# Side-chain changes in a nanobody against a cyanobacterial DUF4440 protein

The site on this DUF4440 domain-containing protein from Cyanobacteriota posed a mixed chemical problem. Its strands presented aromatic and aliphatic side chains, while the nearby loops and helix carried both acidic and basic groups. A binder had to cover nonpolar surface without depriving polar groups of their partners.

Target sequence: MNSVMIETIRNFSKRWNEMSATKNLSGMVALYATDTLWLPPNDARSIGTIAVRETYERLFQAQNISLVHTTDNIMVSKLGDMATEIGAYELSMDTPQGEFKDKGKYFFLLIKVDGEWKIAADMFNSDKPVLEQRS

Starting nanobody (VHH): QVQLQESGGGLVQPGGSLRLSCAASGDVSELDRTGWYRQSPGKQRELVATISSYGRANHVYSVKGRFTISRENAKNAWYLQMNSLKPEDTGVYYCHASIFWHVLSWGQGTQVTVSS

Structure prediction before any mutation:
């Protein structure tokens, strides 16, 4: 029972990577619940898909963009109606100043909405050091 | 490198208004979210507001309705209009600029003091 559900979540993760690889903005946004929590670093949280769409729209416009998730851990609730996914992301793109690269980790809270898995919360942050400045 | 310069801080009475400005120069072509943090004495720097290159603003709860962030992409500048200022708004205000979720640069800071 749990192994079948875990494989379903792995298939969700493959679909996320397909939307990223094909730069499918509408398909990517459709993986998020309409009231999703968008939880990036260095910003306040956002509710809903506007922040999601804005972020991926800008990412997919970048030259030679590559954003890939690698799944590390999946947990599924006893009732099979919620799941978590933890993994690593790798991001690269070209900028006028050269190649920009980043690696970090993400956390998905997944819920079933009308029989389909959707991201209810997406929290992520970079493994890079935080930029610090004193006056 | 992106260089940021704040202006517009000062001393104001409670209930008053100030408008902060941040101007960016240097490698400005990839700026994404920009915004303002503040730091009160003895406390950690905290977020105040951000705004995307598309104009989507985000304000922390404590300043909603009183502060408004805005941005002029053509000038690589963004602003914080602060109305109905309270003593607890006192602090050094820093502008910041980011590429996606990565802060690239901070300004030197501008002092805001709200005191009767």

Every structure, and every gain or loss described here, was a computational estimate rather than a measurement. Residues were numbered sequentially along each chain, without an antibody numbering scheme. All changes were made in the binder, and each mutant was compared with the parent, the best design up to that point.

## 1. D27T, I99L, H102A, V103A

With D27T in CDR1 and I99L, H102A and V103A in CDR3, the complex was predicted to be less stable. Binder H102 had packed against target F100, D102 and K128 and hydrogen-bonded to that aspartate, whereas alanine only grazed it. Binder L99 lost contact with target F100, although A103 left target N42 to reach that ring. Binder T27 added a contact with target P96. Thinner CDR3 packing may have outweighed these additions.

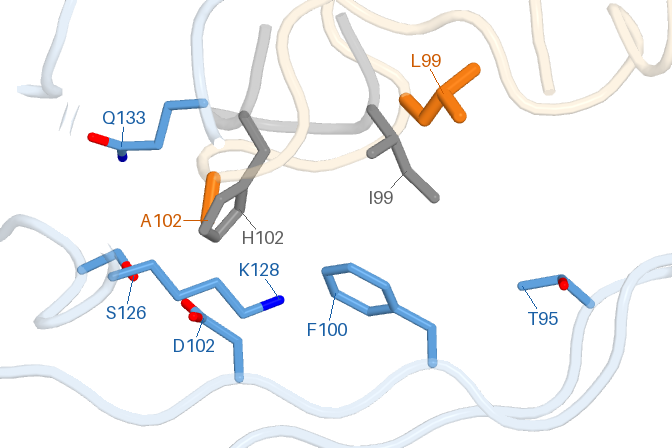
H102A and I99L near target F100, D102 and K128, with old side chains in gray, new ones in orange and target residues in blue. Throughout, dashed lines are the polar contacts of just the one model drawn; the description keeps to bonds found in a majority of the models.

## 2. D27N, H102S, V103Y, L104I

The second mutant carried D27N, H102S, V103Y and L104I, and its predicted affinity worsened. Binder S102 kept the hydrogen bond to target D102 but lacked histidine's reach to target F100 and K128. Binder Y103 moved to target L131, I104 took its place against target N42, and N27 stayed on target Q97. Preserving the bond to the aspartate was apparently not enough.

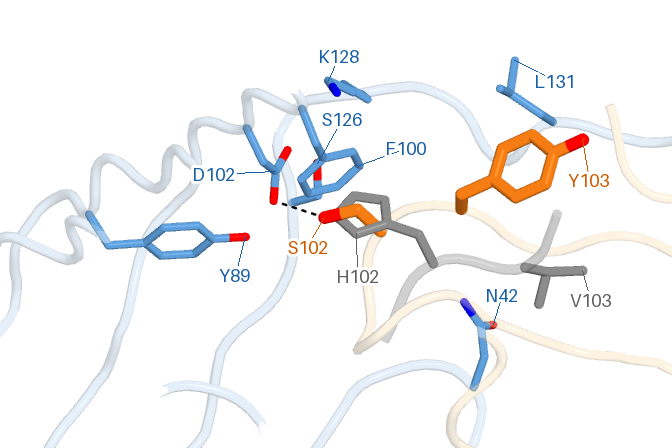
H102S and V103Y near target N42, F100, D102 and L131.

## 3. R33I, T50K, S53N, S105Y

The combination R33I, T50K, S53N and S105Y gave a large predicted loss of affinity. Target D43 had received a salt bridge from binder R33 in CDR1 and a hydrogen bond from binder T50 in CDR2. Isoleucine could supply neither, and lysine lay against the aspartate without forming a salt bridge. Binder positions 53 and 105 remained peripheral, so depriving the carboxylate of two partners was the likeliest cause.

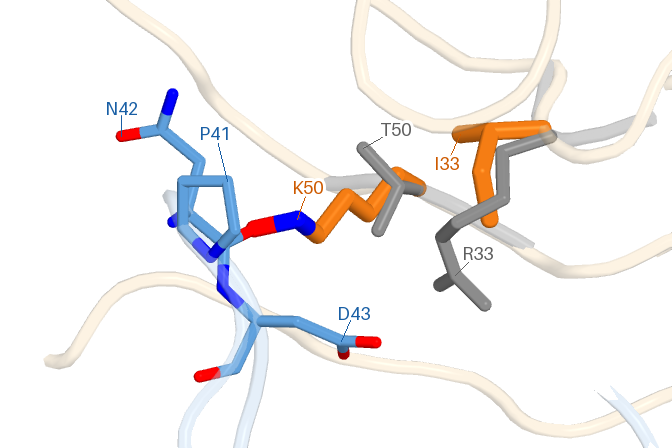
T50K and R33I near target P41, N42 and D43, with the parent laid onto the mutant's pose.

## 4. L31G, V103Y

L31G and V103Y were expected to make the nanobody bind much worse, and no reliable pose emerged. In the parent, the backbone of binder L31 had hydrogen-bonded to target R58, and V103 had rested on target N42. Since mutant 2 retained a pose with V103Y, suspicion fell on glycine, which may have loosened CDR1.

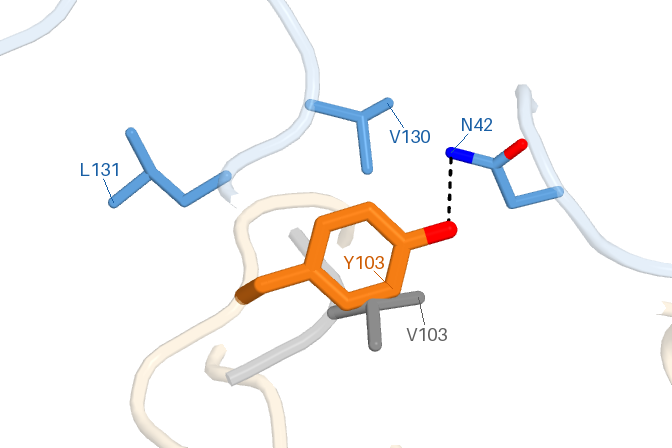
V103Y near target N42, V130 and L131.

## 5. R33N, H102N

Once the binder acquired R33N and H102N, the modelled complex was less stable. Binder N33 offered target D43 a neutral hydrogen bond in place of a salt bridge. Binder N102 still reached target F100 and bonded to D102, but no longer touched K128. A new salt bridge between binder E30 and target R58 did not appear to compensate for the shorter side chains.

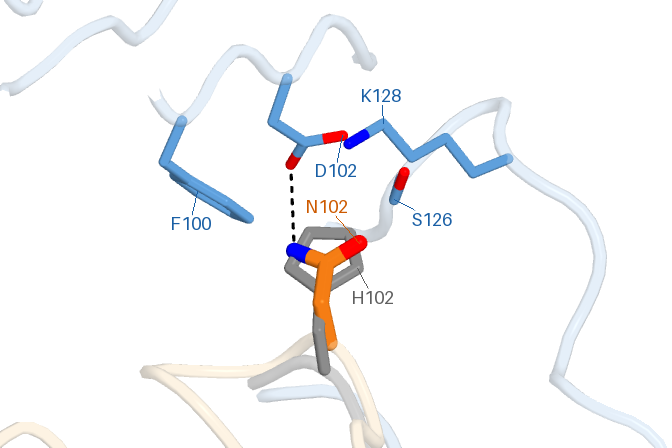
H102N near target F100, D102, S126 and K128.

## 6. S53N, R56L, I99T, S105A

For S53N, R56L, I99T and S105A, computed affinity worsened sharply, leaving no dependable pose. Binder R56 in CDR2 had formed a salt bridge with target E54, hydrogen-bonded to S46 and lain along I50 and A51. Leucine could make neither polar interaction, and threonine offered target F100 less nonpolar surface than binder I99 had. Either loss may have mattered; the two serines had scarcely met the target.

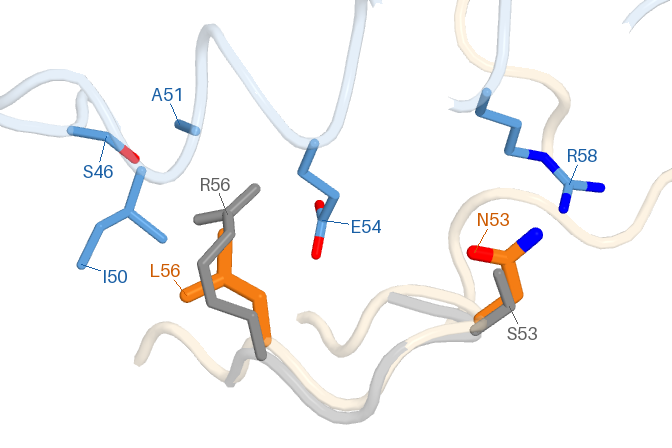
R56L and S53N near target S46, I50, E54 and R58, with the mutant laid onto the parent's pose.

## 7. E30S, Y54F, W101Y, H102V

E30S, Y54F, W101Y and H102V together gave a predicted affinity gain, and this mutant became the parent. Binder W101 had hydrogen-bonded to target Y89 and D102. Tyrosine instead bonded to target W38 and T55 and packed against W38, P40, P41, D43 and F124. Binder F100 shifted onto target Y89, L91 and F124, which the tryptophan had covered, suggesting that the smaller ring let two aromatics share this surface.

Binder V102 kept only the contact with target F100, and F54 added target E57 to its contact with E54. Binder S30 left target P96, while D27 and S29 gained backbone hydrogen bonds to target Q97 and R58, respectively. No single change could be credited.

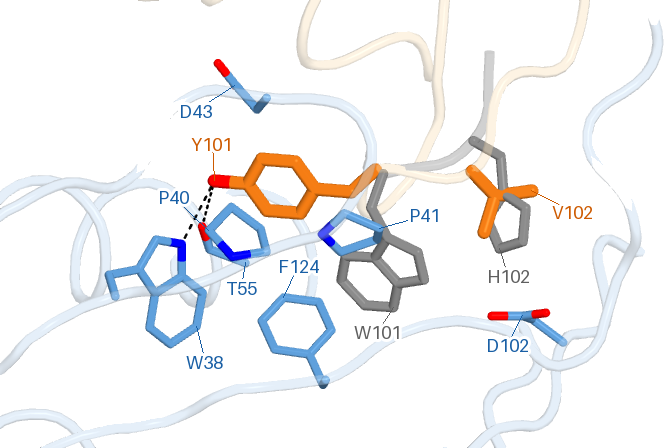
W101Y and H102V near target W38, P41, T55, D102 and F124.

## 8. T50H, I99W

T50H and I99W were predicted to make binding much weaker. Binder H50 preserved the hydrogen bond to target D43, and W99 added target T95 to isoleucine's contacts with M93 and F100. However, CDR1 contacts from binder D27, S30 and L31 to target P96, T95 and R58 disappeared. The bulky indole may have crowded that loop.

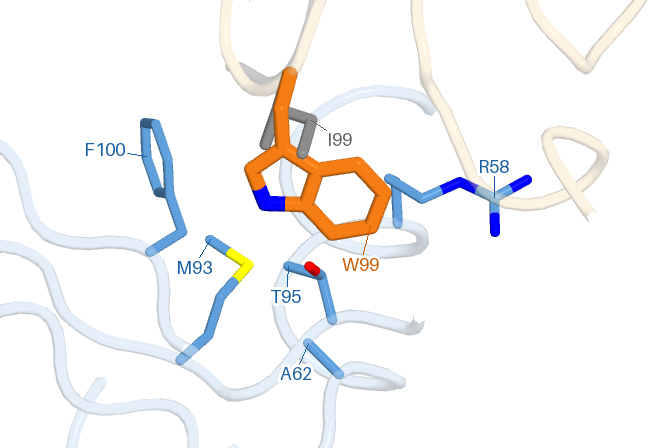
I99W near target R58, M93, T95 and F100.

## 9. F100Y, Y101W

With F100Y and Y101W, predicted affinity declined. The restored tryptophan returned to target Y89 and D102, giving up the bonds to W38 and T55. Binder Y100 lay against target R58, L59 and M93 and bonded to the R58 backbone, while CDR1 lost two backbone hydrogen bonds. This resembled the starting arrangement and supported the inference that the parent's two rings fitted better as a pair.

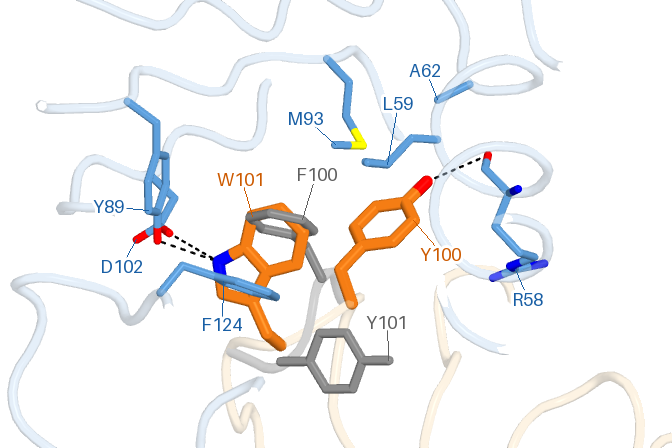
Y101W and F100Y near target R58, M93, Y89, D102 and F124.

## 10. S52R, Y101I, V102I, L104I

The set S52R, Y101I, V102I and L104I produced a large loss in computed affinity. Binder I101 touched target P41, F124 and N125 but made none of tyrosine's hydrogen bonds. Binder R52 bonded to target T55 rather than E54, and neighboring R56 lost its bond to target S46. Binder I102 added target D102, while I104 left target F100. Both CDR2 and CDR3 therefore seemed less well seated.

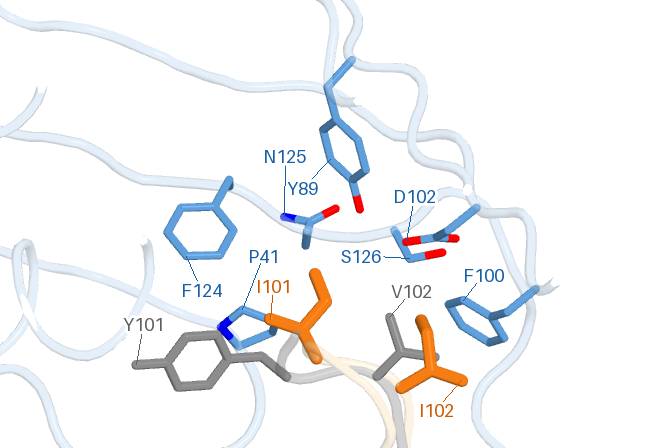
Y101I and V102I near target P41, F100, D102, F124 and N125.

## 11. D27H, S52Q, S53G, Y101F

D27H, S52Q, S53G and Y101F were expected to make the nanobody bind far worse. Binder F101 retained most of the ring packing but, lacking a hydroxyl, could not bond to target W38 or T55. Binder Q52 lost serine's bond to target E54, H27 lost the backbone bond to target Q97, and G53 remained marginal. With several polar contacts gone together, the hydroxyl's share was uncertain.

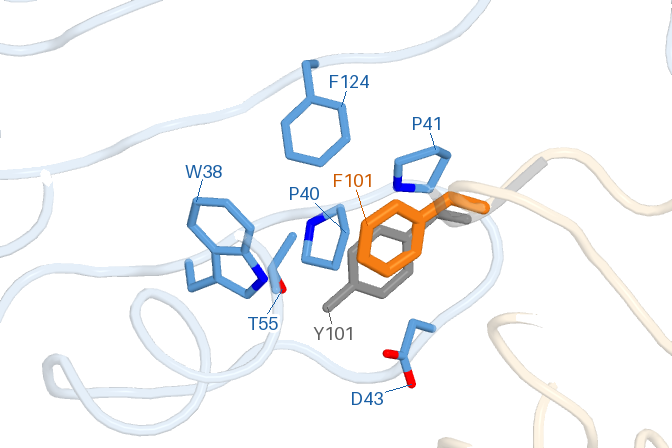
Y101F near target W38, P40, P41, T55 and F124.

## 12. T50N, S52T, F100L, Y101V

With T50N, S52T, F100L and Y101V, the complex was predicted to be much less stable, and no pose could be trusted. Both central CDR3 rings had become smaller aliphatic groups, probably too small to cover the target surface around W38, Y89 and F124. The CDR2 changes also altered the partners of target D43 and E54.

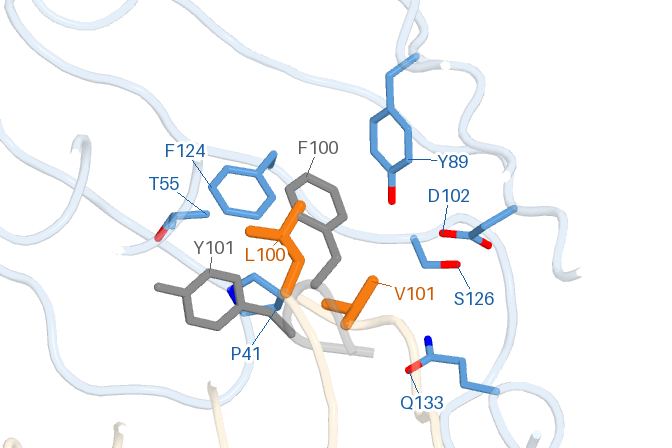
Y101V and F100L near target P41, T55, Y89 and F124.

## 13. V28I, R33N, Y101H, V103I

V28I, R33N, Y101H and V103I lowered the modelled affinity. Binder H101 kept much of tyrosine's packing and its backbone bond to target N42, but the shorter side chain bonded to neither W38 nor T55. Binder N33 again traded the salt bridge with target D43 for a hydrogen bond. These polar losses were plausible causes, since binder I28 made no lasting contact and I103 stayed on target N42.

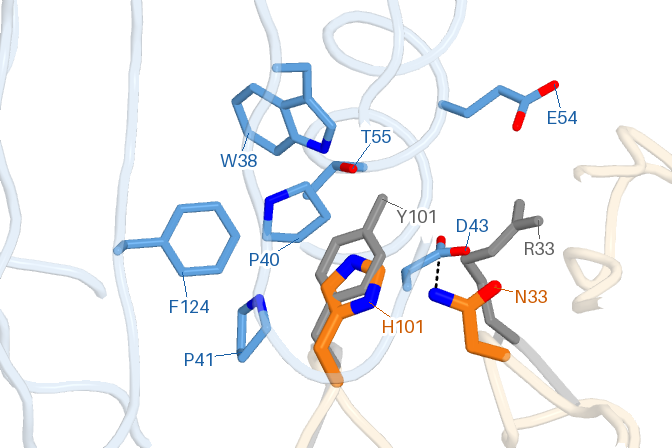
Y101H and R33N near target W38, D43, T55 and F124.

## 14. V103I, L104V

The CDR3 pair V103I and L104V gave a predicted affinity gain and was carried forward in the new parent. Binder I103 packed against target N42 as valine had, while V104 only brushed target F100 and L131, where leucine had packed on the former. The contacts did not explain the gain. Two β-branched residues might have favored the loop's bound shape.

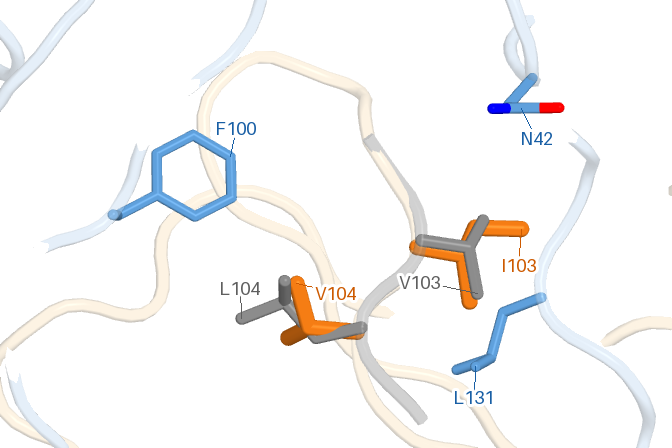
V103I and L104V near target N42, F100 and L131.

## 15. R56K, N58D

R56K and N58D in CDR2 were predicted to weaken binding. Despite keeping the charge, binder K56 lost arginine's salt bridge with target E54 and hydrogen bond to S46, suggesting that the guanidinium geometry mattered. Binder N58 had hydrogen-bonded to target D43, whereas aspartate placed a second negative charge beside it, presumably adding repulsion.

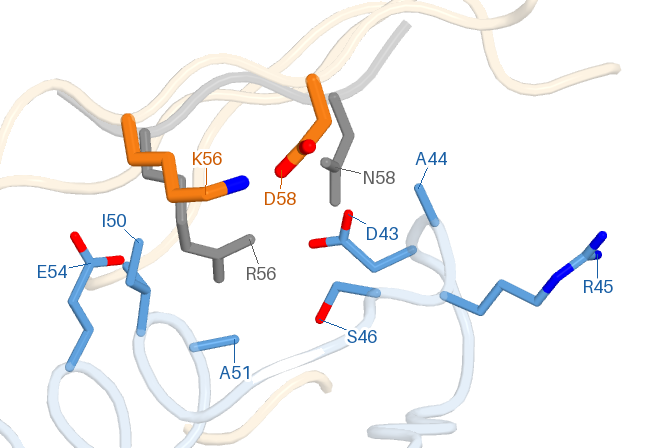
R56K and N58D near target D43, A44, S46 and E54.

## 16. D27N, Y101S, V104W, S105Y

After D27N, Y101S, V104W and S105Y, the computed complex was far less stable and the pose shifted. Of tyrosine's contacts, binder S101 retained only target F124. Binder W104 settled against target P41, N42 and D43, but apparently could not substitute for the missing ring. Binder N27 lost the backbone bond to target Q97, and Y105 remained peripheral.

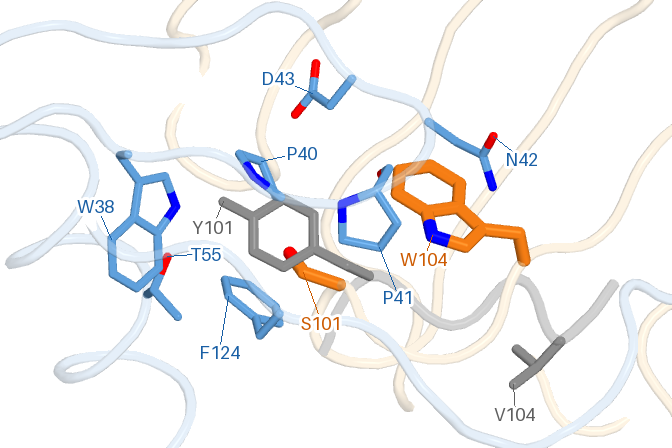
Y101S and V104W near target W38, P41, N42, D43 and F124.

## 17. S52L, S105K

With S52L and S105K, predicted affinity worsened. Binder L52 pressed against target E54 without serine's hydrogen bond, and binder R33 lost its salt bridge to the same glutamate. Binder K105 made no lasting contact, where serine had grazed target L131. Covering a carboxylate with hydrocarbon was the more likely penalty.

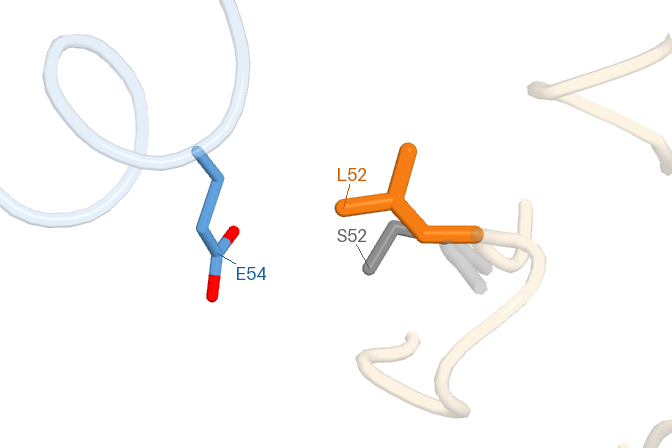
S52L beside target E54.

## The resulting design

Mutant 14 was the best design, carrying E30S, Y54F, W101Y, H102V, V103I and L104V. It was predicted to bind far better than the starting nanobody, with a confidently modelled interface.

Final sequence: QVQLQESGGGLVQPGGSLRLSCAASGDVSSLDRTGWYRQSPGKQRELVATISSFGRANHVYSVKGRFTISRENAKNAWYLQMNSLKPEDTGVYYCHASIFYVIVSWGQGTQVTVSS

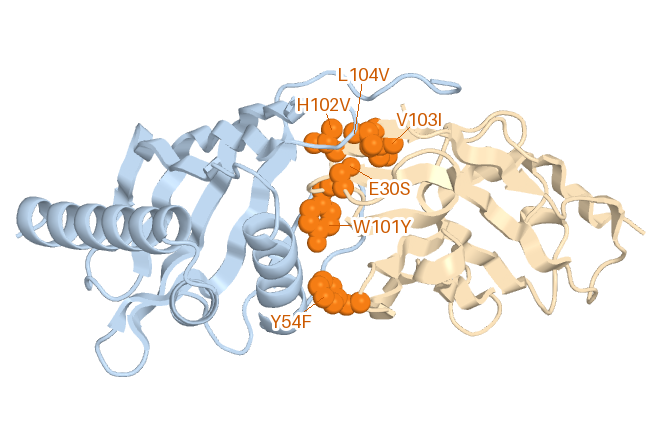
The whole final complex, with the target in pale blue, the binder in pale orange and side chains that differ from the start as orange spheres.

## What the target wants from a binder

The predictions favored two adjacent CDR3 rings: phenylalanine at binder position 100 against target L59, Y89, L91 and F124, and tyrosine at 101 hydrogen-bonding to target W38 and T55. Around them, modest β-branched side chains at binder positions 99 and 102–104 suited target M93, F100 and N42. A hydrogen bond to target D102 was dispensable.

The acidic part of the site favored well-placed donors and positive charges: binder R33, T50 and N58 for target D43, and binder R33, S52 and R56 for target E54. CDR1 contributed backbone hydrogen bonds to target R58 and Q97.

The predictions disfavored mutants that replaced either arginine, removed the ring or hydroxyl of binder Y101, or put an acid beside target D43. The same held for larger side chains at binder position 52, tryptophan at 99 and glycine at 31. Because every mutant combined several changes, these preferences remained inferences about individual positions.